# Nanobody variants against ribosomal protein uL24

The target is bacterial large ribosomal subunit protein uL24.

Target sequence: MAAAKIKKGDSVVVLSGKDKGRTGTVLQVQPKDGKVVVEGVNVATKHRKPTQQNPQGGIDRVPAPMHISKVAVADKDGKPTRVRFEIKDGVKVRVAVKSGETIDG

Starting nanobody, numbered sequentially rather than by an antibody scheme: QWQLVESGGGLVQAGGSLRLSCTASGFTVSDYLMGWYRQTAGNEREWVAFILDGGRTVYADSVKGRFTISRDNAKNTVYLQMNSLKPEDTAVYYCAAFDYTGGETNFYWGQGTPVTVSS

The predicted pose of the binder on its target:
């Protein structure tokens, strides 16, 4: 399994854990900590910091960072794919290994 | 102290449009993940749209093609343009800011702006 270079905006699929098989868009990458934040995945239950609005409704479900090894870039079918780099038209792009499809937009 | 103030909510007929604004103080909106959530009575807040620090946007399927999140860095303001509104879009809309920089998941909400879409 290649250590995919995952970028903000990528479609990824979860490889393990409670969200295995779920797909989502990468909202943030934390390279220093080896973590990513994915919409709809690893949703943490957080107590809302006090506001005047609704302390009882103060349980929020927000996306939380997860270890980058738990996700892979998703191909067009939503399946995990390894990623390699190629030079196309003078530009370094990411390519799905199985399909040969360019991942960079 | 980080603050988010939403405005622009109101009553609108189905098929109509509204533009919500979220003005931030205490931080620069372009430095953080920003988003809009909405909440109906008896339910948890659900995400609607995110705008990433690089300007890329992500939408929930239920609003894709109808809503547009955008940002005006000079005014430190995030917007939600809501078009082709439906009664199911009725909710209190909340602006959110997410601060992951301290190794913690910190998030901030505004007070919310109610939107009612009548049939």

All structures and binding outcomes here are predictions, with no affinity measurements behind them.

## Round 1: F98L

The binder's Phe98, in CDR3, rests against target Val62. Under F98L, predicted affinity moves downward from the starting design, the first baseline. The variant cannot be placed reliably on the target, but leucine may cover this nonpolar spot less fully than a ring does.

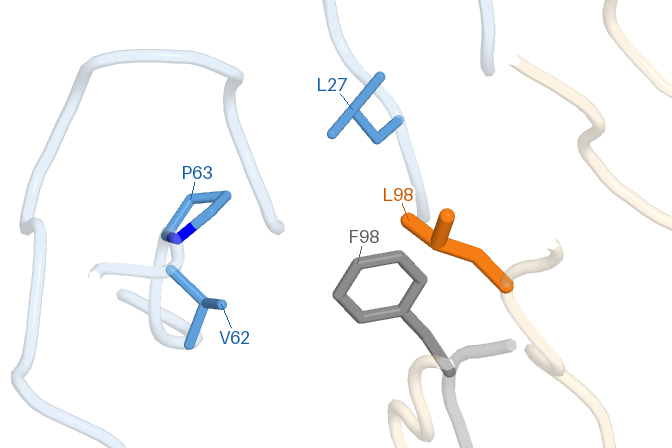
F98L, with the old side chain in gray, the new one in orange, and target Leu27, Val62 and Pro63 in blue. Only one of the repeated predictions is pictured each time, with dashes for its possible hydrogen bonds; the text goes by what most predictions agree on, which may be fewer bonds.

## Round 2: G54W

Gly54 in CDR2 only grazes target Lys8. For the G54W variant, computed affinity falls relative to the baseline. No dependable binding geometry emerges; the bulky indole may be hard to fit beside the lysine.

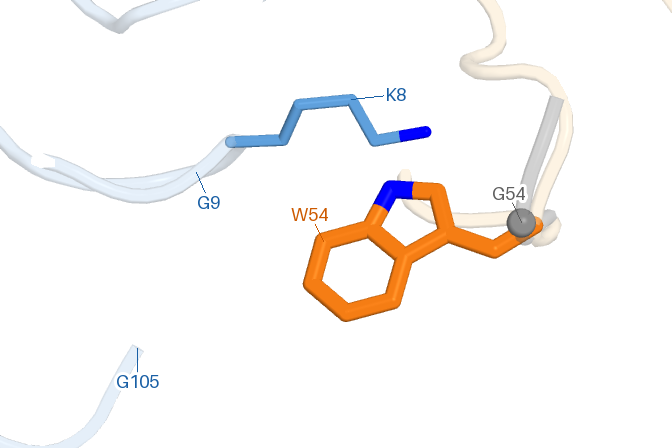
G54W near target Lys8, Gly9 and Gly105.

## Round 3: V58Y and F98V

Val58 in CDR2 contacts target Thr25, and Phe98 in CDR3 contacts target Val62. With V58Y and F98V, the binder likely ranks far below the baseline. Its placement is uncertain. Crowding at 58 and lost coverage at 98 are both plausible, and their effects cannot be separated.

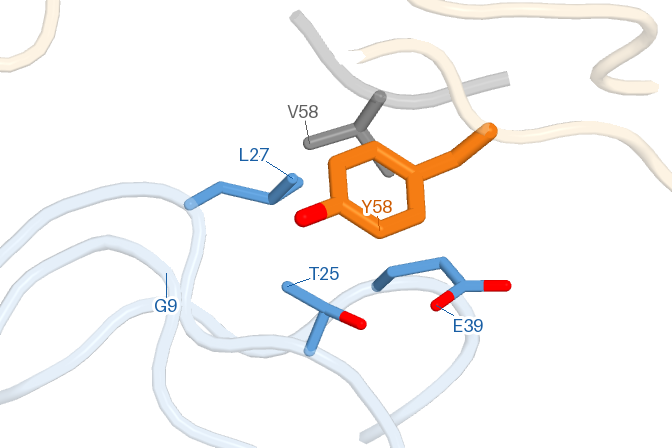
V58Y near target Thr25, Leu27 and Glu39.

## Round 4: Y100W

Tyr100 in CDR3 lies against target Gln28, Val37 and Pro65 and hydrogen-bonds to the target backbone at Pro63. The modelled interaction of the Y100W variant loses strength against the baseline. Its contacts are unresolved, though the larger double ring may fit this site poorly.

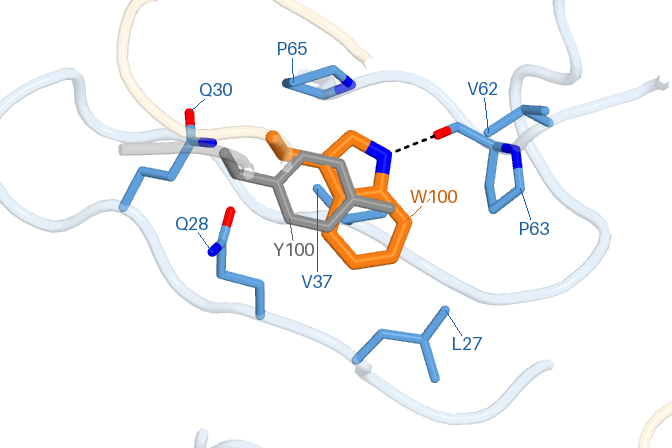
Y100W among target Gln28, Val37, Pro63 and Pro65.

## Round 5: G54D

This change puts aspartate in place of CDR2 Gly54, which brushes target Lys8. Under G54D, predicted affinity moves upward, and the variant becomes the baseline.

Asp54 itself still only brushes the lysine. Binder Arg56 shifts its hydrogen bond from the backbone of target Gly9 to that of Lys8, and binder Tyr100 gains contact with target Pro63. A small polar residue may settle the loop beside the lysine, but the direct contact does not explain the gain.

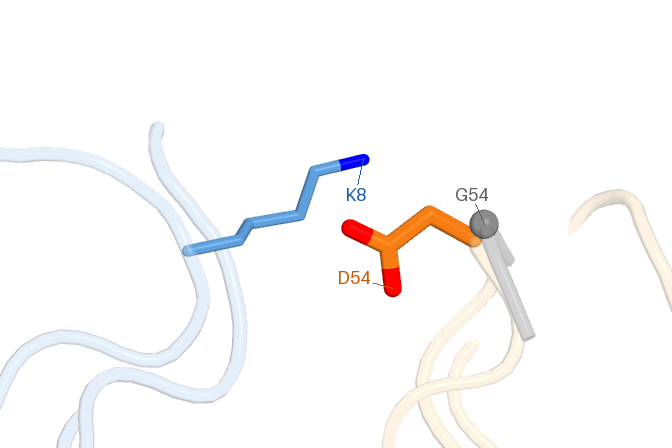
G54D beside target Lys8.

## Round 6: Y100N

The binder's Tyr100 now touches target Gln28, Val37, Pro63 and Pro65, with hydrogen bonds to Gln30 and Pro63. For the Y100N variant, expected affinity falls far below the baseline. No trustworthy complex results; asparagine is probably too short and polar to cover the valine and prolines.

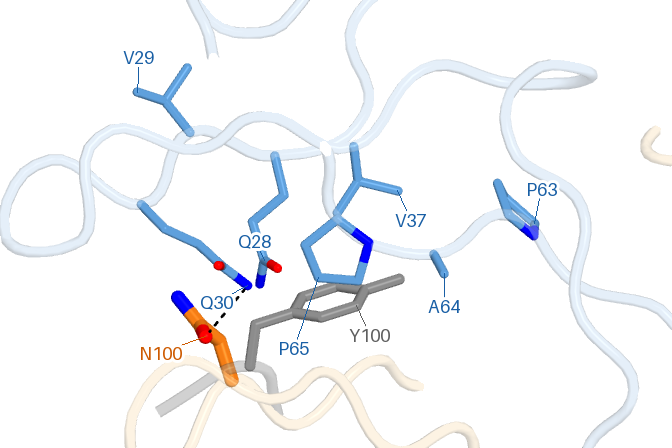
Y100N among target Gln30, Val37, Pro63 and Pro65.

## Round 7: L52T

Leu52 in CDR2 leans on target Lys8 and Leu27. With L52T, the binder likely ranks alongside the baseline, and the change is not kept. Thr52 retains only the Leu27 contact. Binder Asp54 and Arg56 close in on target Lys8 and binder Val58 reaches target Glu39, which may compensate.

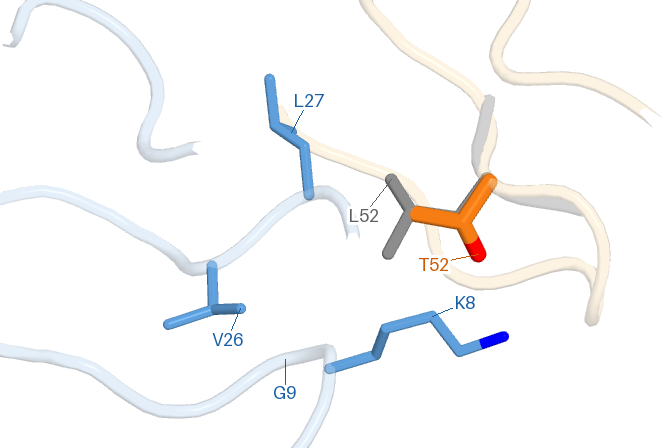
L52T near target Lys8 and Leu27.

## Round 8: R56S and F107M

Arg56 in CDR2 hydrogen-bonds to the backbone of target Lys8, while Phe107 in CDR3 lies across target Lys46, Asp60 and Val62. With R56S and F107M, the modelled interaction keeps about the strength of the baseline. Neither change is carried forward.

Ser56 makes no lasting contact, and Met107 keeps target Asp60 and Val62. Binder Thr105 picks up target Val62, while binder Tyr100 loses its packing against target Pro63. Neither original side chain seems essential.

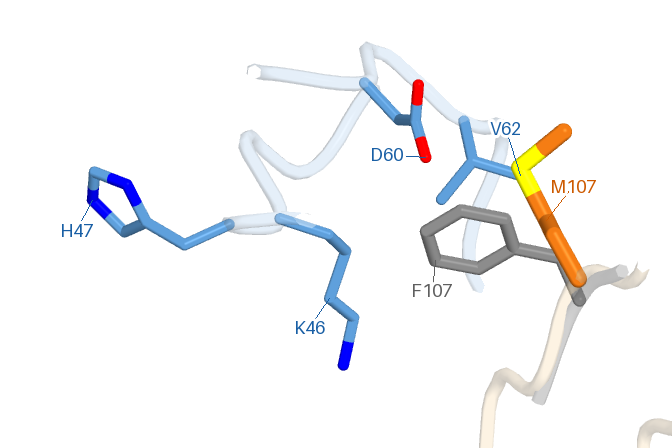
F107M near target Lys46, Asp60 and Val62.

## Round 9: R56H

Histidine replaces binder Arg56, the hydrogen-bond partner of the target's Lys8 backbone. Under R56H, predicted affinity hardly moves, so arginine stays. His56 rests on target Gly9, and binder Tyr100 again loses its packing against target Pro63. The arginine's hydrogen bond appears to add little.

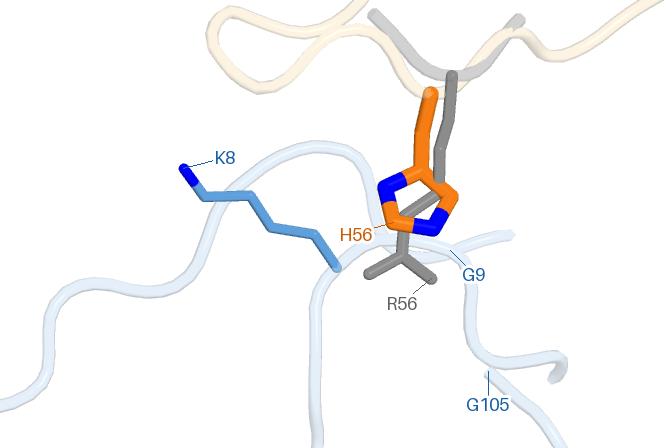
R56H near target Lys8 and Gly9.

## Round 10: F50R and R56S

In CDR2, Phe50 contacts target Leu27 and Glu39, and Arg56 bonds to the target's Lys8 backbone. For the variant with F50R and R56S, computed affinity falls steeply relative to the baseline. Its binding mode is unclear. Since R56S is tolerated in round 8, suspicion rests on the charge that F50R puts against target Leu27, although that change is not tested alone.

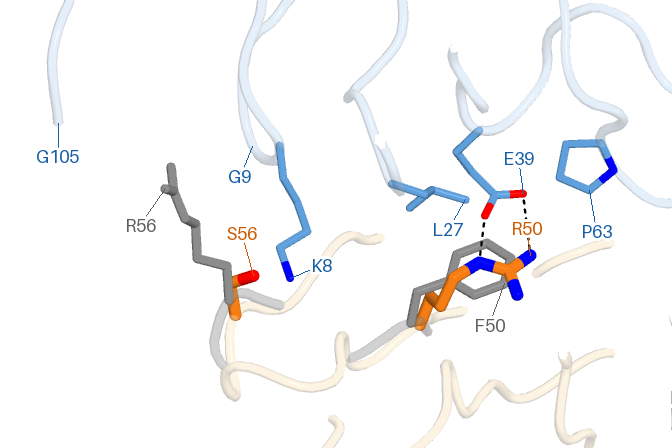
F50R and R56S with target Lys8, Gly9, Leu27 and Glu39.

## Round 11: V58N and T105I

Val58 in CDR2 touches target Thr25 and Leu27, and Thr105 in CDR3 touches target Lys46. With V58N and T105I, the binder likely ranks far below the baseline. The new contacts cannot be assigned. One change makes a nonpolar contact polar and the other removes a hydroxyl, so either could contribute.

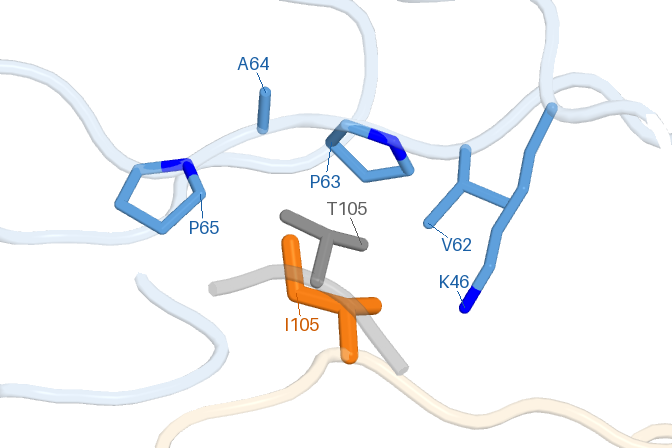
T105I near target Lys46, Val62 and Pro63.

## Round 12: F107K

The binder's Phe107 spans target Lys46, Asp60 and Val62. The F107K variant's interaction is predicted to lose much of the baseline's strength. No reliable arrangement is found. A positive charge beside target Lys46 and nonpolar Val62 may cost more than pairing with Asp60 could return.

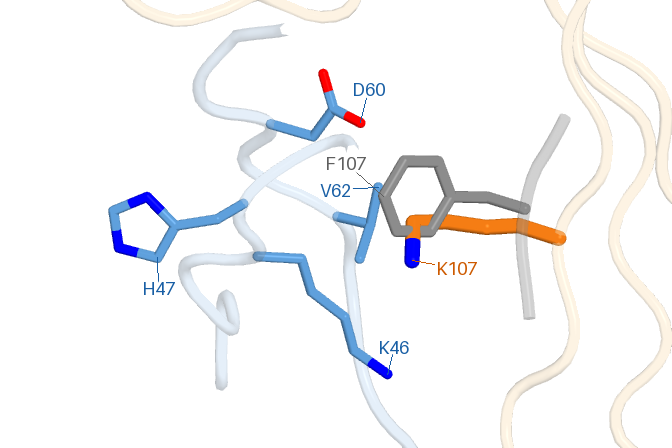
F107K near target Lys46, Asp60 and Val62.

## Round 13: Y100F

This change removes the hydroxyl from binder Tyr100, which contacts target Gln28, Val37, Pro63 and Pro65 and hydrogen-bonds to Gln30 and the Pro63 backbone. Under Y100F, predicted affinity moves upward, giving a new baseline.

Phe100 keeps the valine and proline contacts and its backbone bond to target Gln30, but gives up Gln28 and the bond to Pro63. Binder Thr105 now bonds to that proline's backbone and touches target Val62. The ring seems to be what matters, with threonine taking over the polar role.

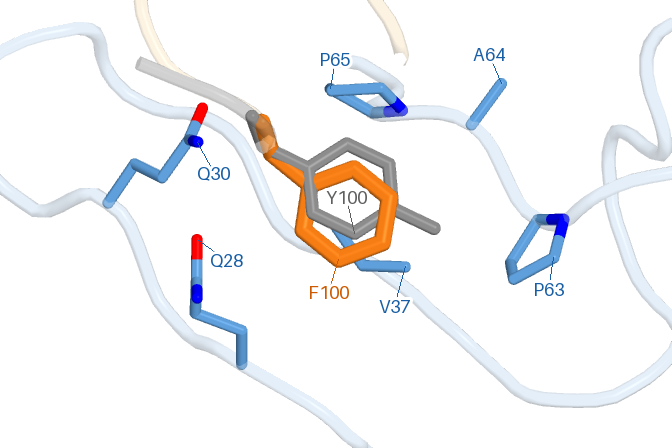
Y100F among target Gln30, Val37, Pro63 and Pro65.

## Round 14: V58N

In this baseline, binder Val58 sits against target Thr25. For the V58N variant, expected affinity falls sharply. The geometry is uncertain, but asparagine is similar in size to valine, which suggests that the site needs nonpolar character. This change alone could account for round 11.

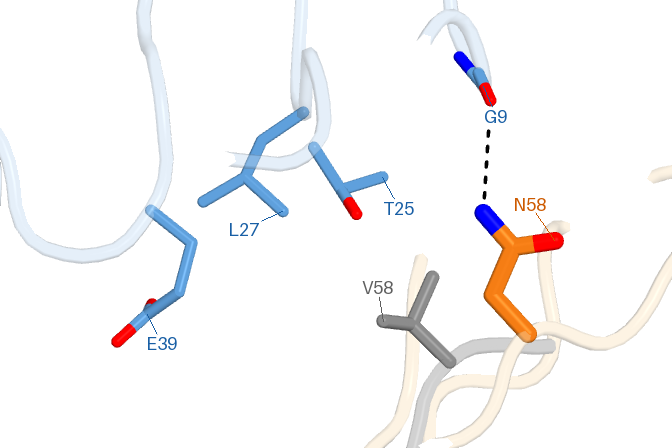
V58N near target Thr25, Leu27 and Glu39.

## Round 15: F100M

The binder's Phe100 covers target Val37, Pro63 and Pro65, and its backbone bonds to Gln30. With F100M, the binder likely ranks far below the baseline. There is no convincing model of the complex. Hydrophobicity alone seems insufficient, perhaps because a flexible chain cannot offer the prolines a flat face.

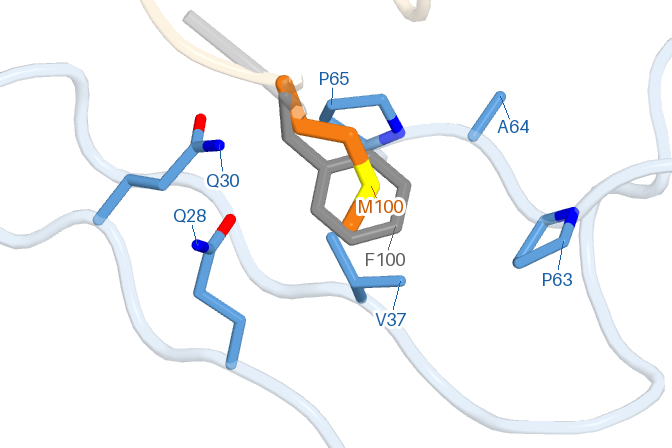
F100M among target Val37, Pro63 and Pro65.

## Round 16: D53T and F107P

Asp53 in CDR2 forms a salt bridge with target Lys8, and Phe107 in CDR3 contacts target Lys46, Asp60 and Val62. With D53T and F107P, the modelled interaction gains strength over the baseline, and both changes are kept.

Thr53 hydrogen-bonds to target Lys8, and Pro107 touches only target Lys46. Framework Arg45 gains contact with target Arg48 and a salt bridge to target Asp60, while the backbone of binder Thr105 bonds to target Lys46. Proline may stiffen CDR3 and make room for these contacts, but the credit belongs to the pair.

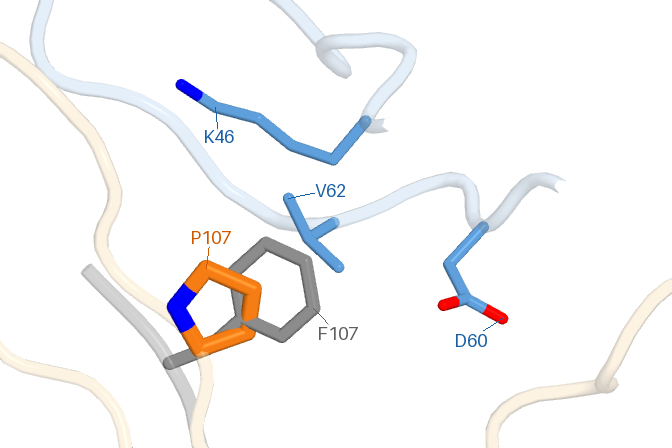
F107P near target Lys46, Asp60 and Val62.

## Round 17: F98T

The binder's Phe98 now covers target Val62 and Pro63. Under F98T, predicted affinity moves far downward.

Thr98 has no stable partner. Binder Phe50 loses target Pro63, binder Asp54 loses target Lys8, and binder Phe100 loses its bond to target Gln30. New polar links from binder Glu104 and Asn106 to target Lys46 do not make up the difference. The ring at 98 probably helps seat both loops.

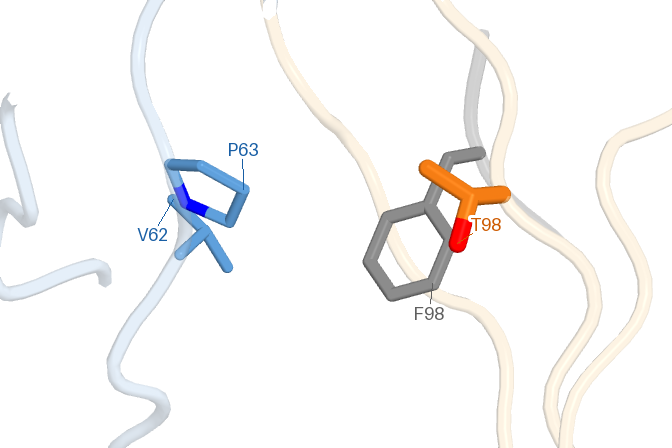
F98T beside target Val62 and Pro63.

## Round 18: R56F

Binder Arg56 now only skims target Lys8 and Gly9. For the R56F variant, computed affinity stays about level with the baseline, which is retained. Phe56 lies against target Gly9, where a ring probably finds little surface to bury.

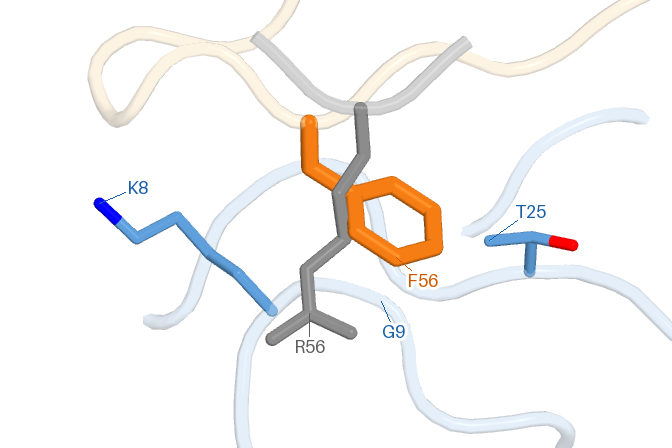
R56F near target Lys8, Gly9 and Thr25.

## Round 19: D54S

Binder Asp54 rests against target Lys8. With D54S, the binder likely ranks alongside the baseline, and aspartate stays. Ser54 makes only glancing contact with the lysine, while binder Arg56 bonds to the backbone of target Gly9. A negative charge at 54 appears unnecessary in this setting.

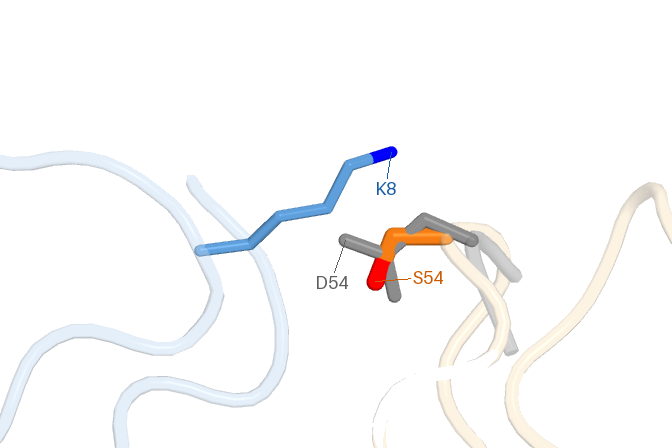
D54S beside target Lys8.

## The best design and what the target favors

The best design is the round 16 variant, carrying D53T, G54D, Y100F and F107P. It is predicted to bind far better than the start, with moderate confidence in the modelled interface.

Final sequence: QWQLVESGGGLVQAGGSLRLSCTASGFTVSDYLMGWYRQTAGNEREWVAFILTDGRTVYADSVKGRFTISRDNAKNTVYLQMNSLKPEDTAVYYCAAFDFTGGETNPYWGQGTPVTVSS

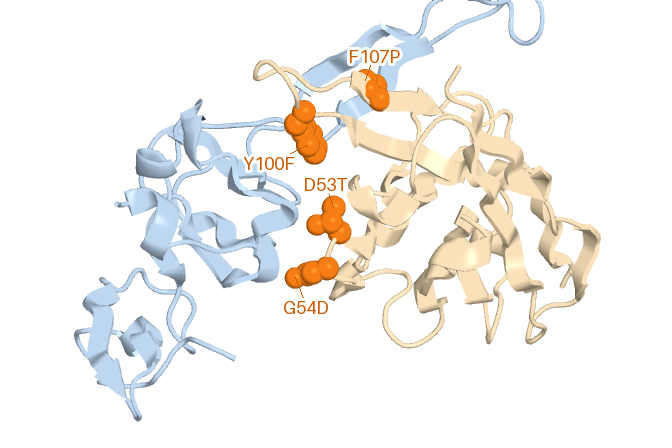
The final complex, with the target in pale blue, the binder in pale orange and the side chains that differ from the start as orange spheres.

The predictions favor a nonpolar core built on two CDR3 phenylalanines: Phe98 on target Val62 and Pro63, and Phe100 on target Val37, Pro63 and Pro65. CDR2 extends this core with Val58 on target Thr25 and, on less direct evidence, Phe50 on target Leu27.

Around the core, they favor a small polar residue at binder position 54, and Thr53 together with Pro107. Position 56 accepts varied side chains, and 52 tolerates threonine. Framework Glu44, Arg45, Trp47 and Trp109 meet the target's charged Glu39, Arg48, Asp60 and Arg61, although no round tests their importance.

The predictions argue against smaller or nonaromatic residues at binder positions 98 and 100, tryptophan at 54 or 100, asparagine at 58, lysine at 107 and probably arginine at 50.